# Fitting a minibinder to vitelline membrane outer layer 1 homolog

The surface this binder covers has two parts: a greasy stretch near the target's N-terminus, and a patch further along the chain where hydrophobic and charged side chains sit together. The target is a rodent homolog of chicken vitelline membrane outer layer protein 1, and the binder has 84 residues. Every structure and binding verdict here comes from computation, with no experiment behind it.

Target sequence: MELGTRDKVLLLLLWVLCFIEYEQADGLSQTKEIIDVNNGGNLGEWTTPEICPVGYVARGFSLKVESNQGIGDDTALNGIRLHCSRGNVQPLAVESESGKWGMWTTPLWCSDRSFLVAFSLRVEHSSFLDSTAANNIRFRCSDGLELEGSGLKWGEYGEWSKSCSKGICGLQTKLEKPRDSFRDDTALNDVILFCCS

Starting binder: ERDYRFDITFRRVESDDPRQPPELEVDVSARAAGEPPEPLGEFDLTLDAGEILLRHFEVGDRLYQASFTVDGDRVRVRLARLLQ

At the outset, the binder's first and sixth strands pair with the N-terminal stretch through backbone hydrogen bonds, while its fourth strand lies along the target's Leu92 to Glu95. Each mutant is built on, and compared with, the best design so far, called the current lead.

## Along the N-terminal stretch

The binder's Phe10 rests on the target's Leu11, Val16 and Cys18, and its Arg74 on Leu17. Could F10L with R74S strengthen binding? No, predicted binding stays about level, and neither is kept. Leu10 of the binder makes a backbone hydrogen bond to the target's Leu14, and Ser74 still touches Leu17. Gains and losses may cancel, though the pair hides each substitution's own effect.

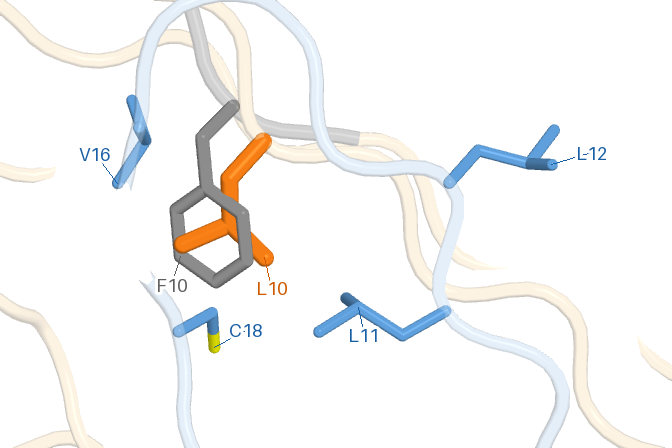
F10L beside the target's Leu11, Leu12, Val16 and Cys18, with the old side chain gray, the new one orange and target residues blue. Only one of the repeated predictions is pictured each time, with dashes for its possible hydrogen bonds; the text follows the consensus of the predictions, so the two can differ.

The binder's Leu79 bonds through its backbone to the target's Glu21 and Glu23 and leans on Tyr22. What follows from L79F? Predicted binding is reduced. The mutant has no reliable placement, so we can only suspect that a rigid ring fits poorly in leucine's space.

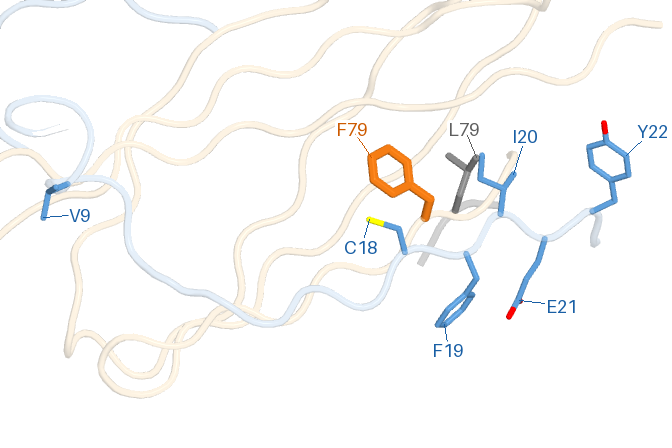
L79F with the target's Val9 and Cys18 through Tyr22.

The binder's Arg12 lies against the target's Trp15. Where does R12E stand relative to the current lead? Far behind in predicted binding, with no trustworthy pose. Arginine can lay its positive charge over an aromatic ring, an attraction that glutamate presumably forfeits.

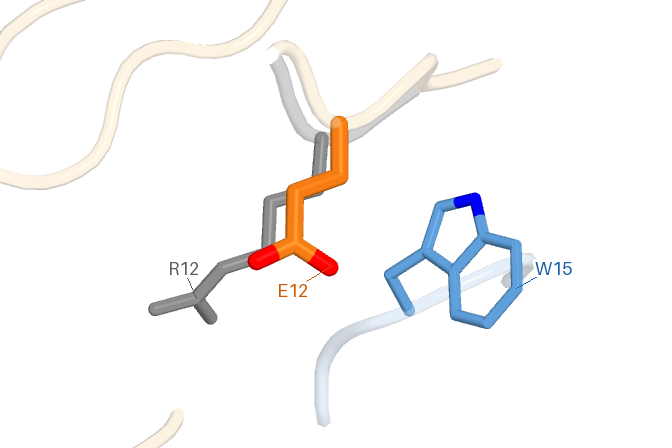
R12E near the target's Trp15, with the mutant laid onto the earlier pose.

## The loop by the target's Arg81, and the binder's C-terminal end

Glu51, in a binder loop, forms a salt bridge with the target's Arg81. Were the binder to carry E51Y, how would it fare? Far better, by prediction, and this mutant becomes the current lead. Tyr51 merely brushes the target's Gln90, while the binder's His56 gains packing against Glu50. These contacts hardly explain so large a gain, but the salt bridge appears dispensable.

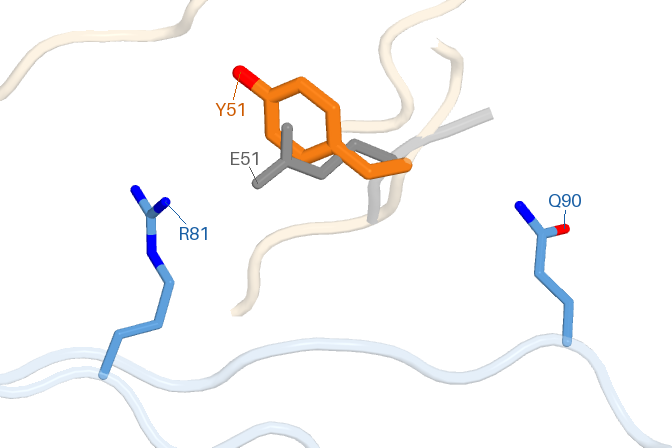
E51Y with the target's Arg81 and Gln90.

The binder's Arg74 sits on the target's Leu17, and its Leu83 skims Gln24 through Leu28. Is R74D with L83P a good idea or a bad one? A good one: predicted affinity rises, and both are carried forward. Neither new residue holds a steady contact, but the binder's His56 and Leu82 settle onto the target's Leu28. That packing may outweigh the backbone bonds lost from the sixth strand, though neither substitution can claim the credit alone.

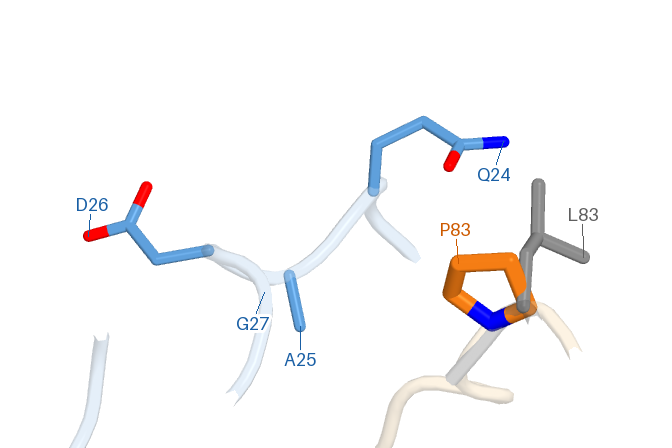
L83P with the target's Gln24 through Gly27.

## Across the binder's strands

Phe43, on the binder's third strand, only grazes the target's Glu95. What is the predicted consequence of F43A? Decline. Ala43 still grazes Glu95, but the pose moves, bringing the binder's Asp44 near that like charge and breaking first-strand backbone bonds. The ring may support the binder's own structure.

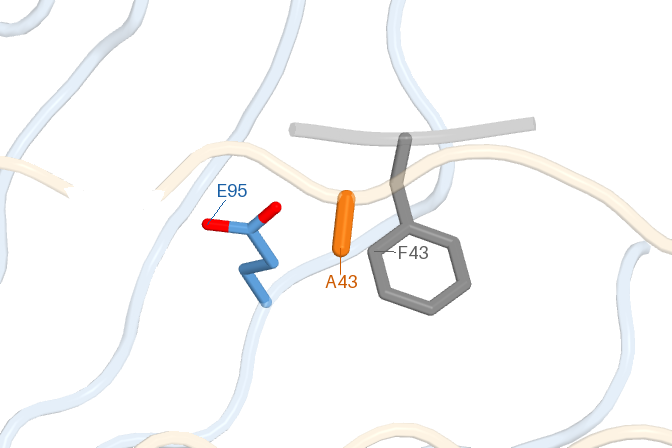
F43A with the target's Glu95.

In the current lead, the binder's Leu79 packs against the target's Val9. Could L79M boost affinity? No, predicted binding falls. Met79 just reaches the target's Cys18, and first-strand bonds to Lys8 and Leu10 disappear. With both a ring and a flexible chain falling short, leucine's branched shape seems to matter.

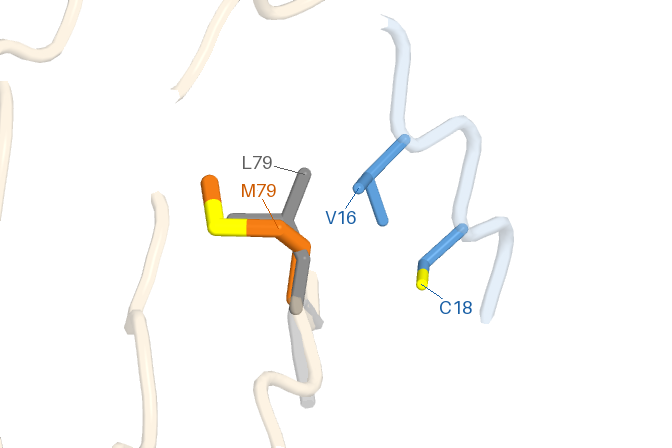
L79M near the target's Val16 and Cys18, with the old binder laid onto the new pose.

Gln65, on the binder's fifth strand, lightly touches the target's Ala25 and Leu28. How would you sum up Q65W? Greatly reduced binding, by prediction. Trp65 finds no lasting partner, the binder shifts, and first-strand bonds are lost despite new hydrogen bonds elsewhere. The bulky ring may not fit the original arrangement.

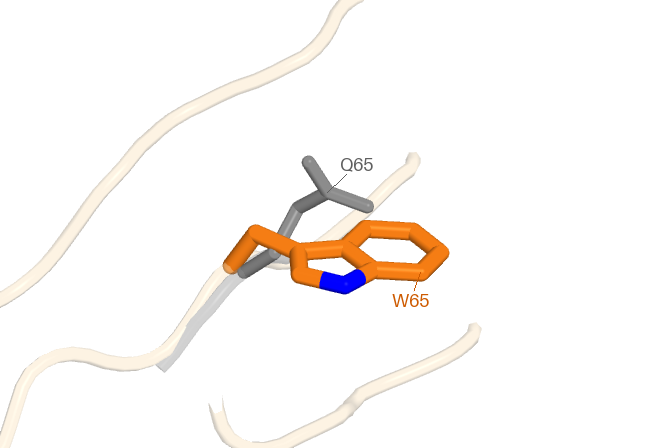
Q65W, with the old binder laid onto the new pose and no target residue close enough to draw.

The binder's Arg5 brushes the target's Lys8 and Leu10, and its Phe43 brushes Glu95. Where does R5K with F43E stand? Far behind the current lead in modelled binding. Lys5 has no steady contact, Glu43 sits near the like-charged Glu95, and the binder's Arg55 loses its salt bridge to that residue. Repulsion may compound the loss of the ring, although R5K could contribute too.

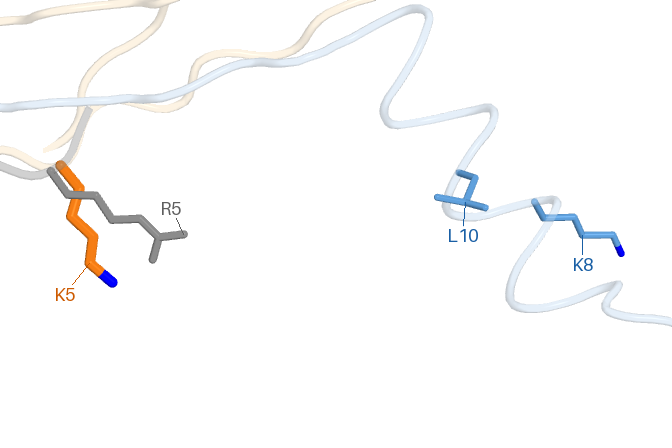
R5K with the target's Lys8 and Leu10.

Ile52, on the binder's fourth strand, packs against the target's Gln90 and Leu92 and bonds to the backbone of Ala93. How would the binder fare with I52F? It is expected to do far worse. No dependable pose emerges. Isoleucine branches close to the backbone and favors strands, so a longer aromatic side chain may upset both packing and pairing.

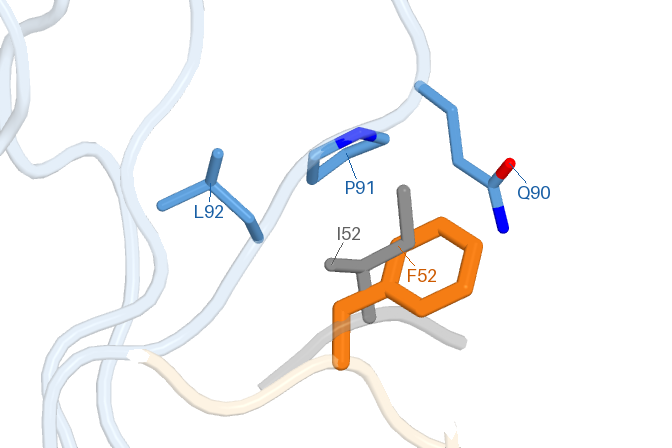
I52F with the target's Gln90, Pro91 and Leu92.

The binder's Val77 nestles against the target's Ile20. Is V77I good or bad for binding? Bad, with a steep predicted drop. Ile77 keeps no steady contact, and the binder's Arg55 loses packing on the target's Glu95. Even one extra carbon appears to be too much here.

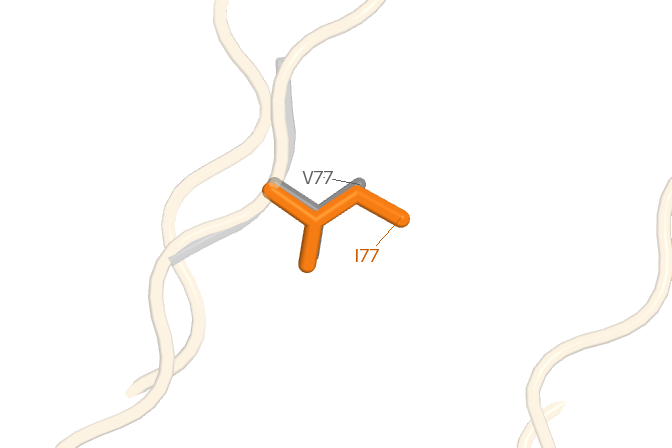
V77I, with the old binder laid onto the new pose and no target residue close enough to draw.

The binder's Asp3 touches the target's Thr5 and Arg6, and its Ala80 touches Ala25. What does the prediction say of D3F with A80K? Sharp decline. Lys80 forms salt bridges with the target's Glu23 and Asp26, but Phe3 finds no stable contact, the pose shifts and first-strand bonds break. Either substitution could be responsible, and the new charge pairs do not rescue the mutant.

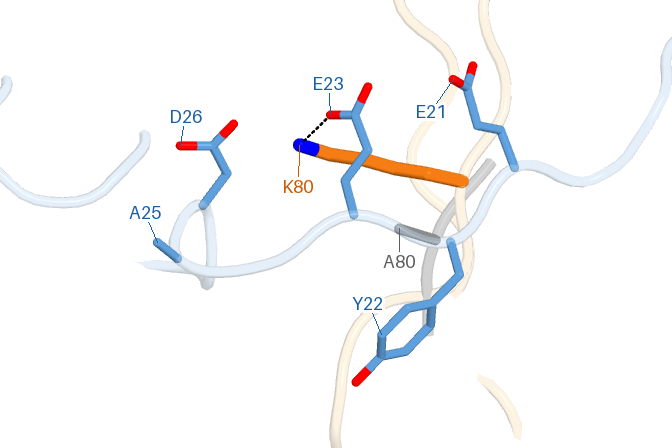
A80K with the target's Glu21, Tyr22, Glu23, Ala25 and Asp26.

The binder's Phe10 now rests on the target's Leu11 and Leu13, and its Leu53 on Ala93, Val94 and Glu95. Could F10W with L53E tighten binding? No, the pair is predicted to weaken it greatly, and the mutant cannot be placed with confidence. Glutamate would replace hydrophobic packing with a negative charge beside the target's Glu95, and tryptophan may crowd its neighbors. The two effects cannot be separated.

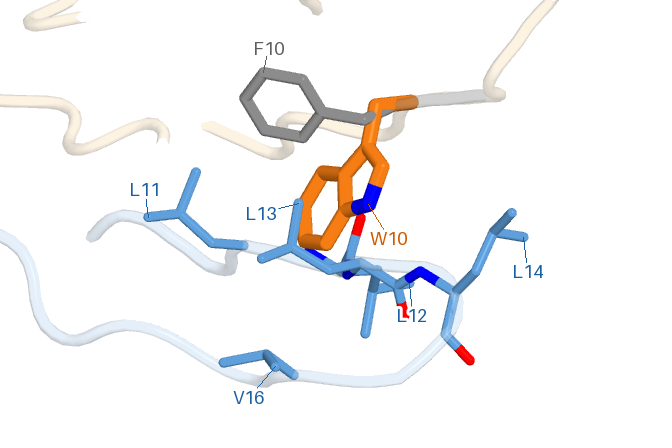
F10W near the target's Leu11 through Leu14 and Val16, with the mutant laid onto the earlier pose.

The binder's Leu63 makes glancing contact with the target's Leu28. What is the upshot of L63V? Reduced binding is predicted. Val63 packs on Leu28, and in a shifted pose the binder's Tyr51 engages the target's Arg81, His83 and Pro91, but first-strand bonds are lost. The contacts give no clear verdict; perhaps the shorter side chain supports the binder's fold less well.

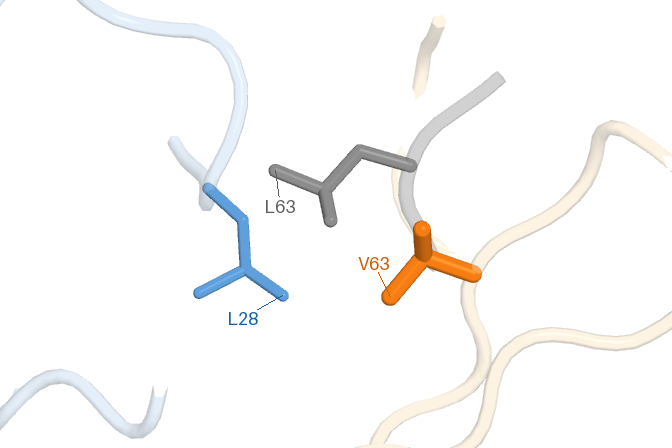
L63V with the target's Leu28.

Return to the binder's Val77, packed against the target's Ile20. Where does V77T place the binder? Far behind the current lead in predicted binding. Thr77 holds no steady contact, the pose moves and first-strand bonds give way. Threonine has valine's shape but is polar, so together with V77I this suggests that both size and hydrophobicity count.

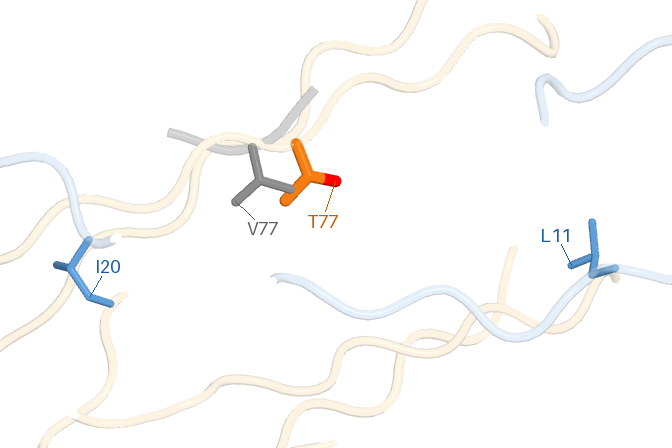
V77T with the target's Leu11 and Ile20.

## The binder's loops

Gly50, next to Tyr51 in the binder, has no steady contact with the target. How would the binder fare with G50D? It is predicted to do better, and the mutant becomes the current lead. Asp50 only skims the target's Gln90 and Pro91, but the pose shifts, and Tyr51 hydrogen-bonds to Arg81 and packs on Arg81 and His83. First-strand bonds to the target's Leu10 are lost. Replacing flexible glycine may settle the loop, though L63V shows that similar tyrosine contacts do not guarantee a gain.

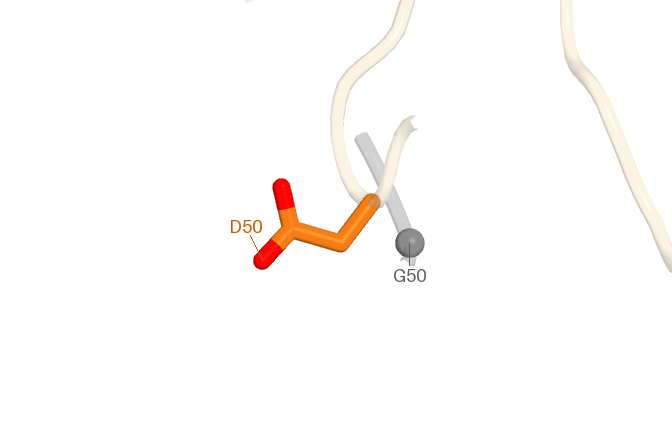
G50D, with no target residue close enough to draw.

Glu14, in another binder loop, also lacks a lasting target contact. Is E14D a good idea or a bad one? Neither, really: predicted binding holds about steady, and the current lead stays. Asp14 has no lasting contact either, so shortening the side chain while keeping its charge probably changes little.

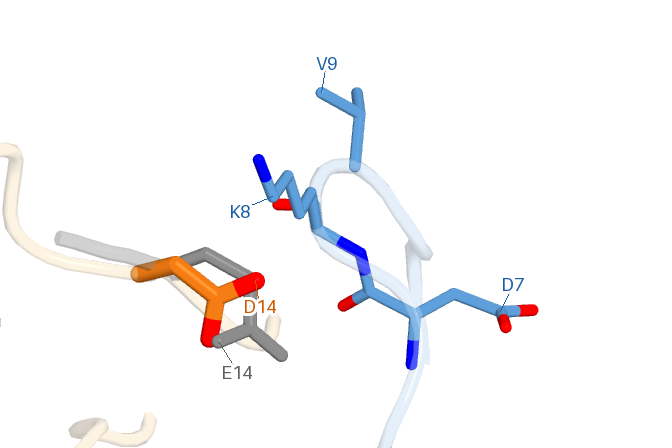
E14D near the target's Asp7, Lys8 and Val9, with the old binder laid onto the new pose.

## The assembled interface

The best design overall carries G50D, E51Y, R74D and L83P. Its predicted binding is far better than that of the starting binder, and its interface is modelled with confidence.

Final binder: ERDYRFDITFRRVESDDPRQPPELEVDVSARAAGEPPEPLGEFDLTLDADYILLRHFEVGDRLYQASFTVDGDDVRVRLARLPQ

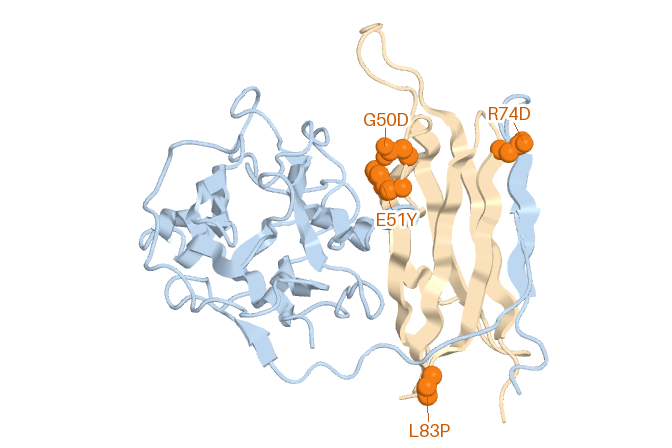
The whole final complex, with the target pale blue, the binder pale orange and side chains that differ from the start as orange spheres.

So what does this target want? The predictions favor an interface centered on binder positions 51 to 56. Tyrosine at 51 suits the pocket of target residues Arg81, His83 and Pro91 to Ala93, offering both a packing surface and a hydrogen bond, with aspartate preferred to glycine next door. The binder's Ile52, Leu53 and Leu54 supply aliphatic packing along the target's Gln90 to Glu95, with Ile52 and Leu54 also pairing with its backbone.

Around that center, the modelled complex uses complementary polar groups. The binder's Arg55 bridges to the target's Glu50 and Glu95, its His56 hydrogen-bonds to Glu50, and its Asp44 pairs with Lys64. The target's Leu28 is covered by the binder's His56, Leu63 and Leu82. The binder's Asp74 and Pro83 are favored as a pair.

The predictions also favor keeping the binder's Arg12, Phe43, Leu63, Val77 and Leu79, even where direct contact is slight. They argue against bulky rings at binder positions 52, 65 and 79 and, less certainly, against added negative charge near the target's Glu95. Above all, they favor judging the whole pose, since a salt bridge can be lost in a much better design and gained in a much worse one.